User: The target is arsenate reductase from Mortierellaceae.

Target sequence: MSSAVRTITFFHNPRCSTSRNAAKLLETAAESGPKKGAFQIDTIEYLKEPLTKEQVKEILSFLDAERKPEVFSNFLRKDAPAAQSIEQVQEIIASDPAHMQRPLVVDWSAGKAVIGRPAEAVLDIINDL

Starting minibinder: SEERERRRERREERYEREQDEFQNIINKFFVEPRAAIIEFIAKKFGLNEAQVQELNTILFNLFAPIQVYLEDEFEDKLDKRDKLEEEIDELLQ

This is the structural model for those sequences.
Amino acid sequence: MSSAVRTITFFHNPRCSTSRNAAKLLETAAESGPKKGAFQIDTIEYLKEPLTKEQVKEILSFLDAERKPEVFSNFLRKDAPAAQSIEQVQEIIASDPAHMQRPLVVDWSAGKAVIGRPAEAVLDIINDL
Amino acid sequence: SEERERRRERREERYEREQDEFQNIINKFFVEPRAAIIEFIAKKFGLNEAQVQELNTILFNLFAPIQVYLEDEFEDKLDKRDKLEEEIDELLQ
């Protein structure tokens, strides 16, 4: 509740250069500049530790999927099945976590999520810190 | 097998190298020119910080969809090739 350092969850695929570039951008921002010391990055390789259905639902809510239908397709890679609901996205990710678009950054306490495409978009997760 | 593992390692090295090469092209074509345009216009017209941020947002929204499309297509082609090569390894097993 107090002024503790904000934890940002970074869902990462190290084979993906966009994911690696986004990680470097956040690492640099944590070490220097106006947000130094305001946050730390908790990295999860989502192919090894897949998102749960509850996490998918929460993240889609943070992305405002009920008001922005394009969120469902943006959350998924283009080779994934189409989805038009939270439940369909949950099932797609459960069947194969590789369907998720990456990188994905989440601030759970702020209820905020950003899909890092292009990579510099991830810096939006720390704008309000 | 050890030979199969060596082929997988070579494919991973190629995959990373190709991605890095493509990212260098993306940076030179999209990222660096956008920054240069913003800097030139800001200096030429004496833009303040809010105006620079507005210009940056406009240019980002204009070009980012193209940049992302190209990045996604390149990754898709690499992933499809990787999947095919792995399937061939499995059949030759």

All structures and outcomes here are computed, not measured.

The first mutant is Y15F+E16L+E75Q. In binder helix 1, Tyr15 rests against target Arg15 and Glu16 grazes target Arg20; in helix 2, Glu75 salt-bridges target Arg102 and Arg117. Is the target held more firmly?

Model: No, about as firmly in the prediction, so the start remains the incumbent. Phe15 keeps the packing, while Leu16 and Gln75 only brush the target. Gains and losses may cancel.

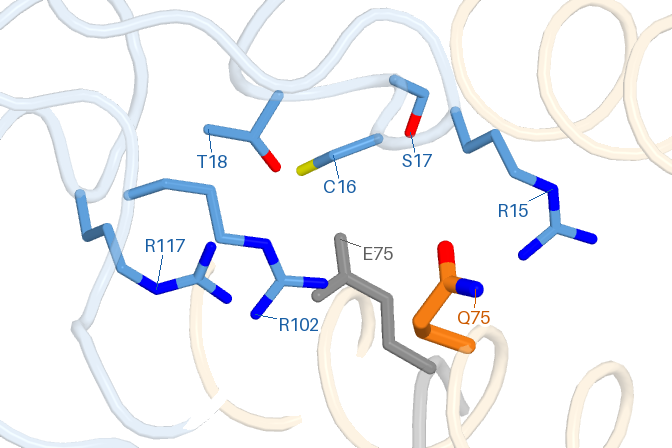
E75Q near target Arg15, Arg102 and Arg117, with the old side chain gray, the new orange and target residues blue. In every panel, a dashed line is a polar contact in that particular model; the text counts only contacts that most of the models share.

User: Binder Gln19, in helix 1, hydrogen-bonds to target Ser17 and the backbone of target Arg15 and Ser17. Does Q19M compromise binding?

Model: Yes, predicted binding suffers badly, and no reliable pose emerges. Methionine probably cannot replace the amide's hydrogen bonds.

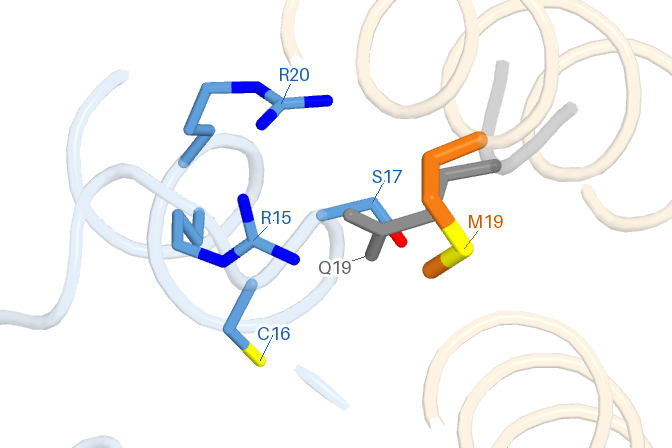
Q19M near target Arg15, Cys16 and Ser17.

User: Binder Arg34, Glu73 and Asp82 salt-bridge target Glu120, Lys78 and Arg15, respectively. Tell me plainly whether R34L+E73R+D82E helps or harms.

Model: It harms predicted binding greatly, leaving the binder's placement uncertain. Disrupted charge pairing is plausible, but no swap can be singled out.

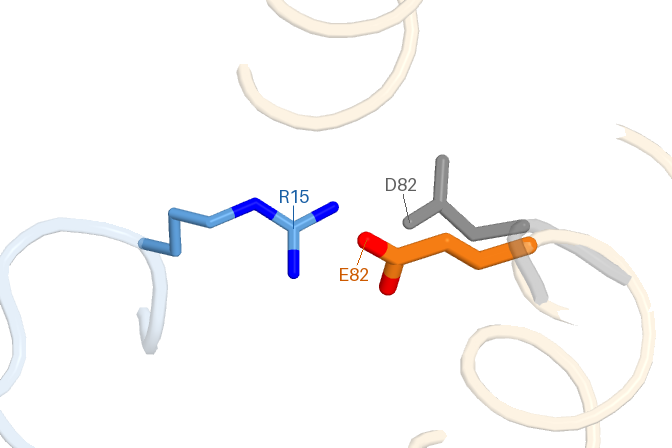
D82E near target Arg15, laid onto the incumbent's pose.

User: In binder helix 2, Phe60 lies against target Pro118 and Glu120, and Glu73 pairs with target Lys78. Does F60D+E73K give a firmer hold?

Model: No, a far weaker one is predicted, without a trustworthy pose. Charging a packing position and facing lysine with lysine could both hurt.

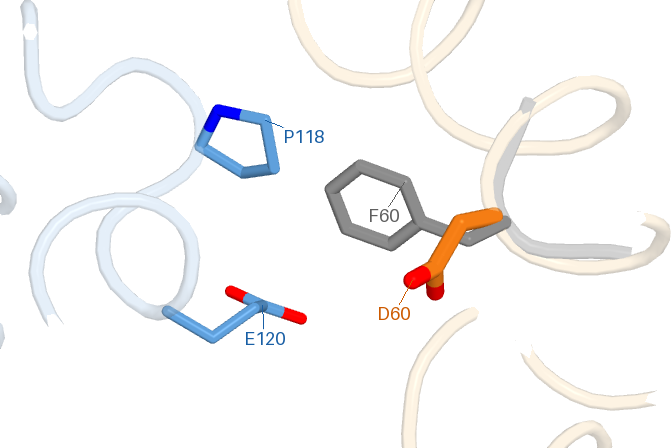
F60D near target Pro118 and Glu120, laid onto the incumbent's pose.

User: Y15R+Q19E replaces the binder's ring against target Arg15 and its amide bonded to target Arg15 and Ser17. Is binding compromised?

Model: Yes, in the model. The new arginine finds no stable partner, perhaps repelled by target Arg15. Binder Glu19 salt-bridges target Arg20 but loses the hydrogen bonds.

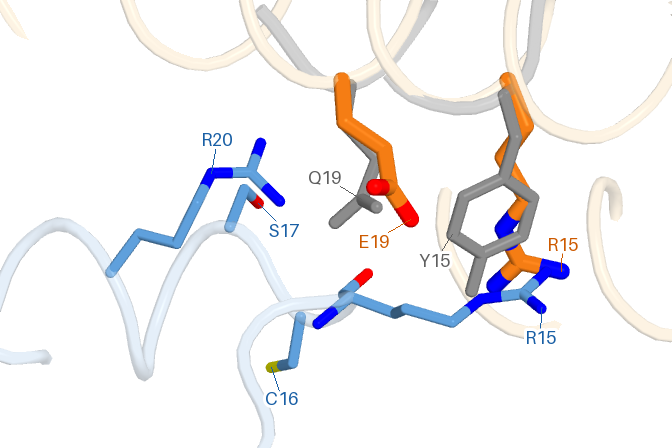
Y15R+Q19E near target Arg15, Ser17 and Arg20.

User: Binder Glu12, in helix 1, packs and pairs with target Arg15, while binder Phe60 covers target Pro118 and Glu120. Does E12N+F60V help or harm?

Model: Neither, really, by prediction. Asn12 packs against and hydrogen-bonds to target Arg15, possibly standing in for the salt bridge. Val60 only skims target Pro118, so the ring seems dispensable here.

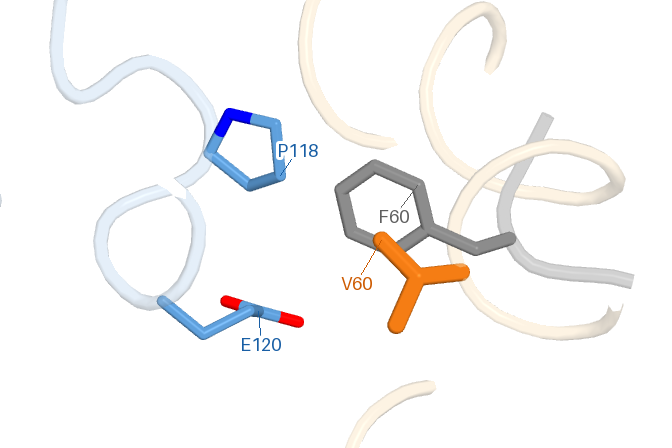
F60V near target Pro118 and Glu120.

User: Binder Glu16 only grazes target Arg20. I'm curious whether E16I leaves the target more firmly bound.

Model: Yes, more firmly in the prediction, and this becomes the incumbent. Ile16 nestles against target Arg15 and Arg20, probably exploiting the hydrocarbon stems beneath their charged tips.

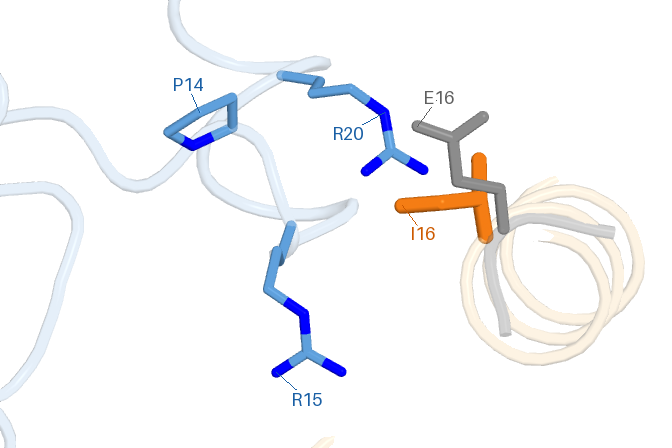
E16I near target Pro14, Arg15 and Arg20.

User: E12W+E75A removes the binder acids paired with target Arg15 and with target Arg102 and Arg117. Does that compromise binding?

Model: Yes, computed binding falls. Trp12 still leans on target Arg15, Ala75 makes no lasting contact, and binder Asp79 and Asp82 also lose salt bridges. Poorer charge matching is the likely cause.

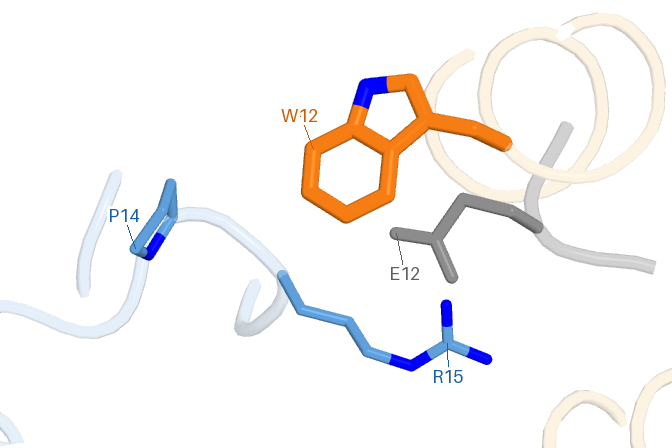
E12W near target Pro14 and Arg15.

User: In this incumbent, Gln19 keeps its hydrogen bonds and also touches target Cys16. Does Q19M help or harm here?

Model: It harms predicted binding. Met19 keeps only packing against target Ser17, suggesting that bulk cannot substitute for polar bonds.

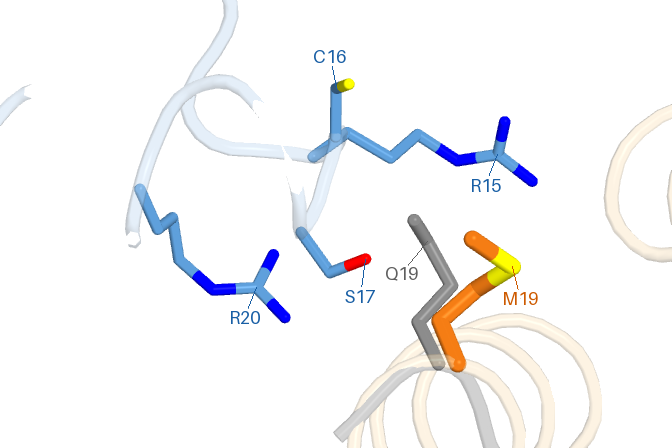
Q19M beside target Arg15, Cys16 and Ser17.

User: Along binder helix 1, Tyr15 touches target Arg15, Gln19 target Arg15 through Ser17, and Gln23 target Asn21. Does Y15R+Q19T+Q23R tighten the hold?

Model: No, the modelled hold is far looser, with no dependable pose. Losing the amide and adding arginines near a positive surface may both contribute.

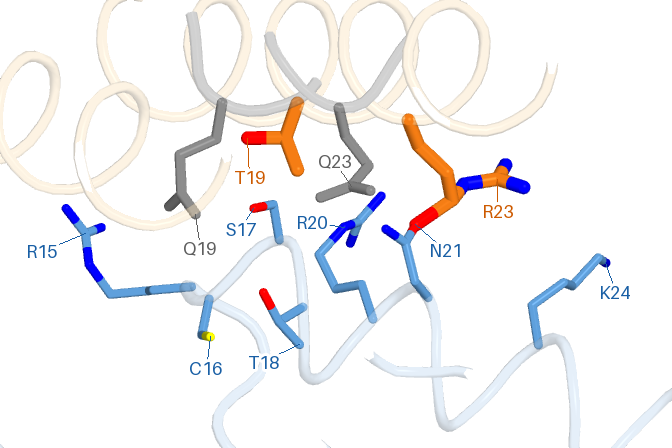
Q19T+Q23R near target Ser17, Arg20 and Asn21.

User: In binder helix 2, Val68 sits against target Pro118 and Asp76 hardly reaches target Lys78. Does V68N+D76L compromise binding?

Model: No, it is a predicted improvement and the new incumbent. Asn68 hydrogen-bonds to the backbone of target Arg117 and packs against it and Pro118. Leu76 meets target Lys78 and Asp79, and binder Glu71 engages target Thr18 and Arg117. Either swap could account for the gain.

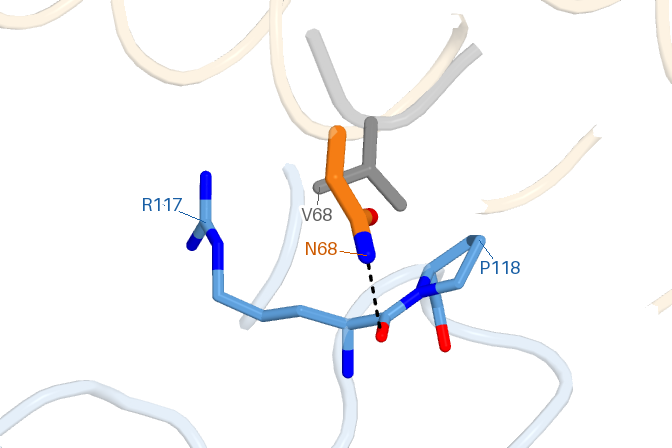
V68N near target Arg117 and Pro118.

User: I16E+N68V+L76K replaces the binder's contacts with target Arg15 and Arg20, Arg117 and Pro118, and Lys78 and Asp79, respectively. Plainly, does it help or harm?

Model: It harms predicted binding severely. Glu16 holds only target Arg20, Val68 only target Pro118, and Lys76 nothing consistently. Undoing earlier swaps while placing a positive charge near target Lys78 probably explains it.

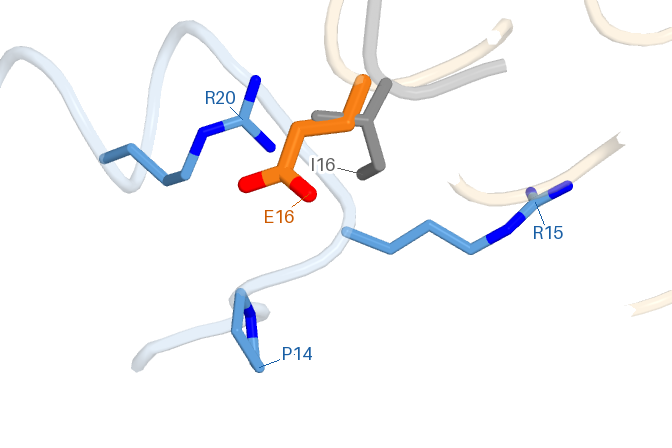
I16E near target Arg15 and Arg20.

User: Binder Tyr15 touches target Arg15, while in helix 2, Ala64 touches target Pro118 and Asn68 bonds to target Arg117. Does Y15S+A64F+N68T bind more firmly?

Model: No, far less firmly, as modelled. Ser15 disengages, although Phe64 contacts target Arg117 and Pro118 and Thr68 keeps the backbone bond. Lost helix 1 packing or crowding by Phe64 might be responsible.

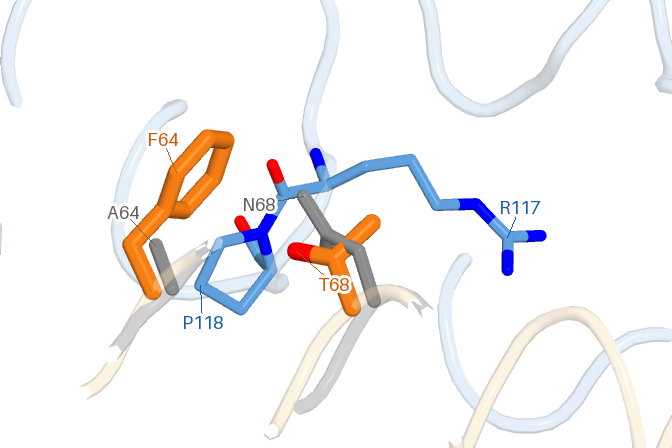
A64F+N68T near target Arg117 and Pro118.

User: In binder helix 1, Val31 brushes target Glu120 and Ile38 has no regular partner; in helix 2, Glu71 bonds to target Thr18 and Arg117. Does V31E+I38T+E71M compromise binding?

Model: No, predicted binding improves, making this the incumbent. Glu31 and Thr38 make no stable contact, and Met71 only skims the target. Binder Gln23 gains packing with target Ser17 and a hydrogen bond to target Thr18, while binder Arg34 loses its salt bridge. These contacts don't clearly explain the gain.

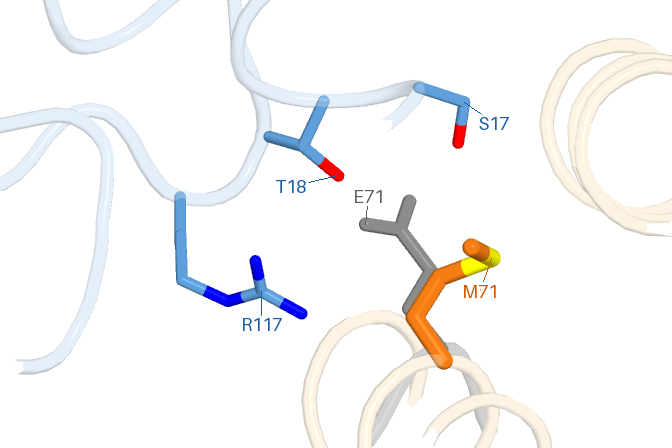
E71M near target Ser17, Thr18 and Arg117.

User: Binder Glu13, in helix 1, has no lasting target contact; binder Asn68 bonds to target Arg117's backbone. Does E13R+N68D help or harm?

Model: It harms computed binding greatly. Arg13 stays unengaged, and Asp68 exchanges the backbone bond and target Pro118 packing for a salt bridge to target Arg117. That may be a poor trade, though binder Arg13 could also repel the target's arginines.

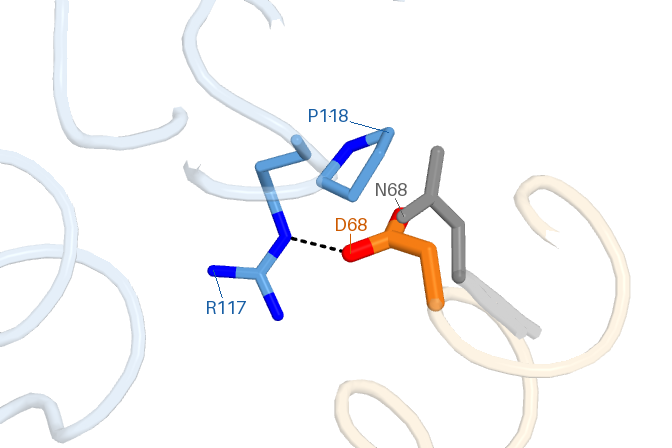
N68D near target Arg117 and Pro118.

User: Binder Gln19 bonds to target Arg15 and Ser17, and binder Leu76 now rests on target Asp79. Is the target held more firmly with Q19M+L76F?

Model: No, far less firmly by prediction. Phe76 reaches target Lys78 and Asp79, but Met19 scarcely meets target Ser17. Since Q19M hurts alone, it is the likelier culprit.

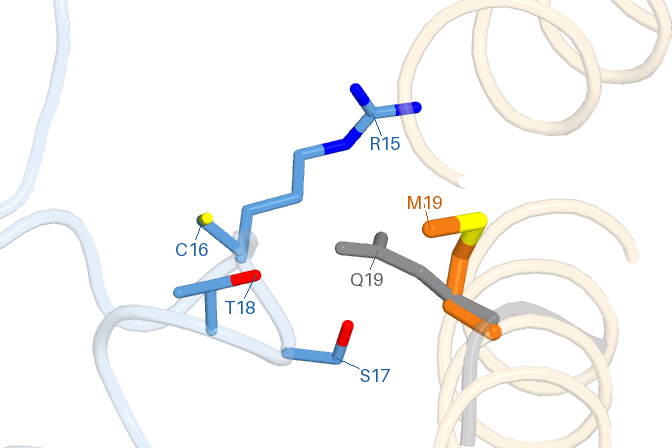
Q19M near target Arg15, Ser17 and Thr18.

User: Binder Asp20, in helix 1, pairs with target Arg20, and binder Phe60 covers target Pro118 and Glu120. Does D20E+F60Y compromise binding?

Model: Yes, weaker binding is expected. Glu20 keeps the salt bridge, but Tyr60 leaves target Pro118 and binder Gln23 loses target Thr18. Either longer side chain might nudge the fit.

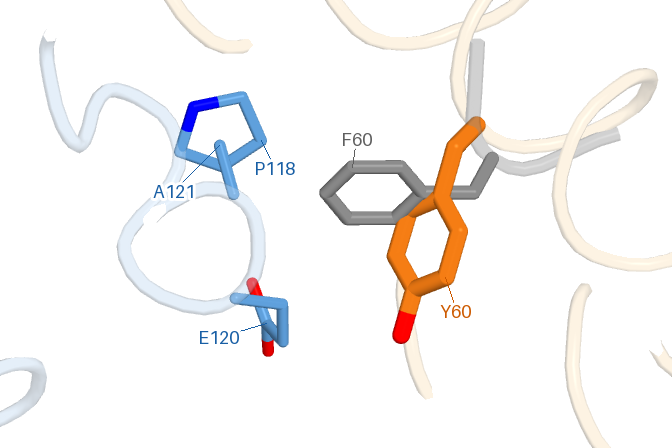
F60Y near target Pro118, Glu120 and Ala121.

User: Binder Gln19 grips target Arg15 through Ser17; helix 2's Asp72 touches target Lys78 and pairs with target Arg117. Does Q19V+D72W help or harm?

Model: It does great harm in the prediction, and no credible pose remains. Removing polar anchors from both helices is a plausible reason.

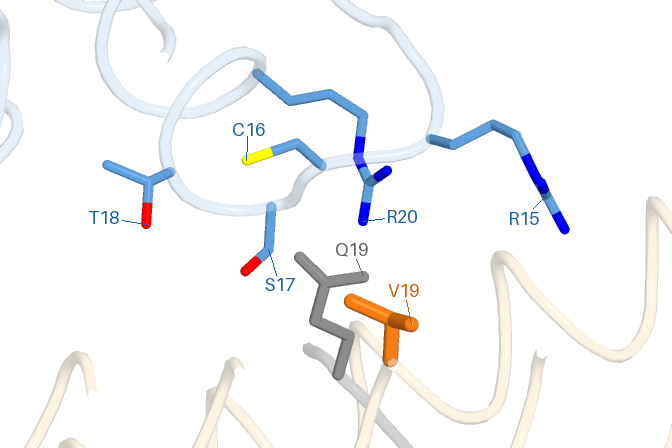
Q19V near target Arg15, Cys16 and Ser17.

User: In binder helix 2, Gln67 lies against target Pro118 and Glu73 pairs with target Lys78. Does Q67D+E73D strengthen the hold?

Model: No, the predicted hold is much weaker. Asp73 keeps its salt bridge, but Asp67 disengages and binder Gln23 loses target Ser17 and Thr18. The shorter side chains may shift how the binder sits.

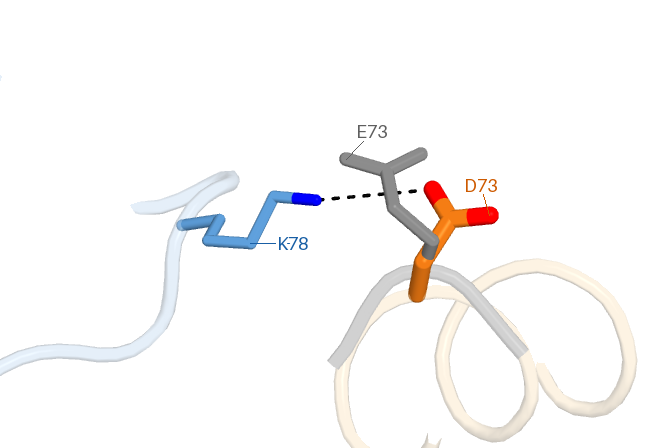
E73D near target Lys78.

User: Which design is best overall?

Model: The incumbent carrying E16I+V31E+I38T+V68N+E71M+D76L, which has a confidently modelled interface and is predicted to bind far better than the start.

Its sequence: SEERERRRERREERYIREQDEFQNIINKFFEEPRAAITEFIAKKFGLNEAQVQELNTILFNLFAPIQNYLMDEFELKLDKRDKLEEEIDELLQ

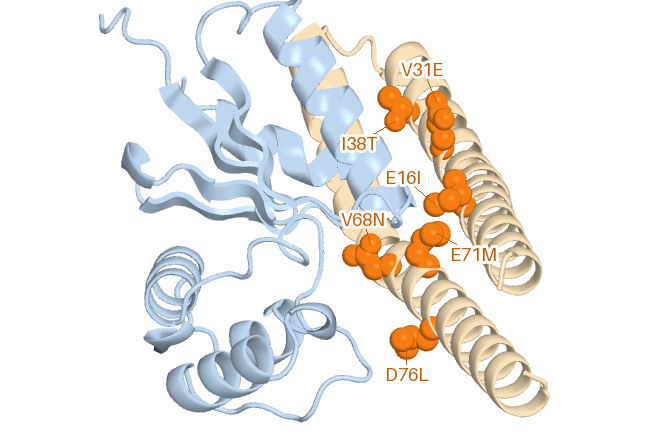
The final complex, with the target pale blue, the binder pale orange and side chains differing from the start as orange spheres.

User: What does this target want from a binder?

Model: On binder helix 1, the predictions favor Gln19 hydrogen-bonding to target Arg15 and Ser17, and hydrophobic Ile16 against target Arg15 and Arg20. Only these two positions are tested by single swaps. An aromatic residue at binder position 15 and a polar Gln23 appear to support them.

On helix 2, they favor a neutral Asn68 reaching target Arg117's backbone, Leu76 against target Asp79, and uncharged residues around target Pro118, namely Phe60, Ala64 and Gln67. Binder acids at 12, 20, 72, 73, 75, 79 and 82 complement the target's arginines and Lys78, although not every salt bridge is needed.

The predictions argue against replacing binder Gln19. Less certainly, since those swaps come in groups, they also disfavor adding positive charge or putting aspartate at binder positions 60, 67 or 68.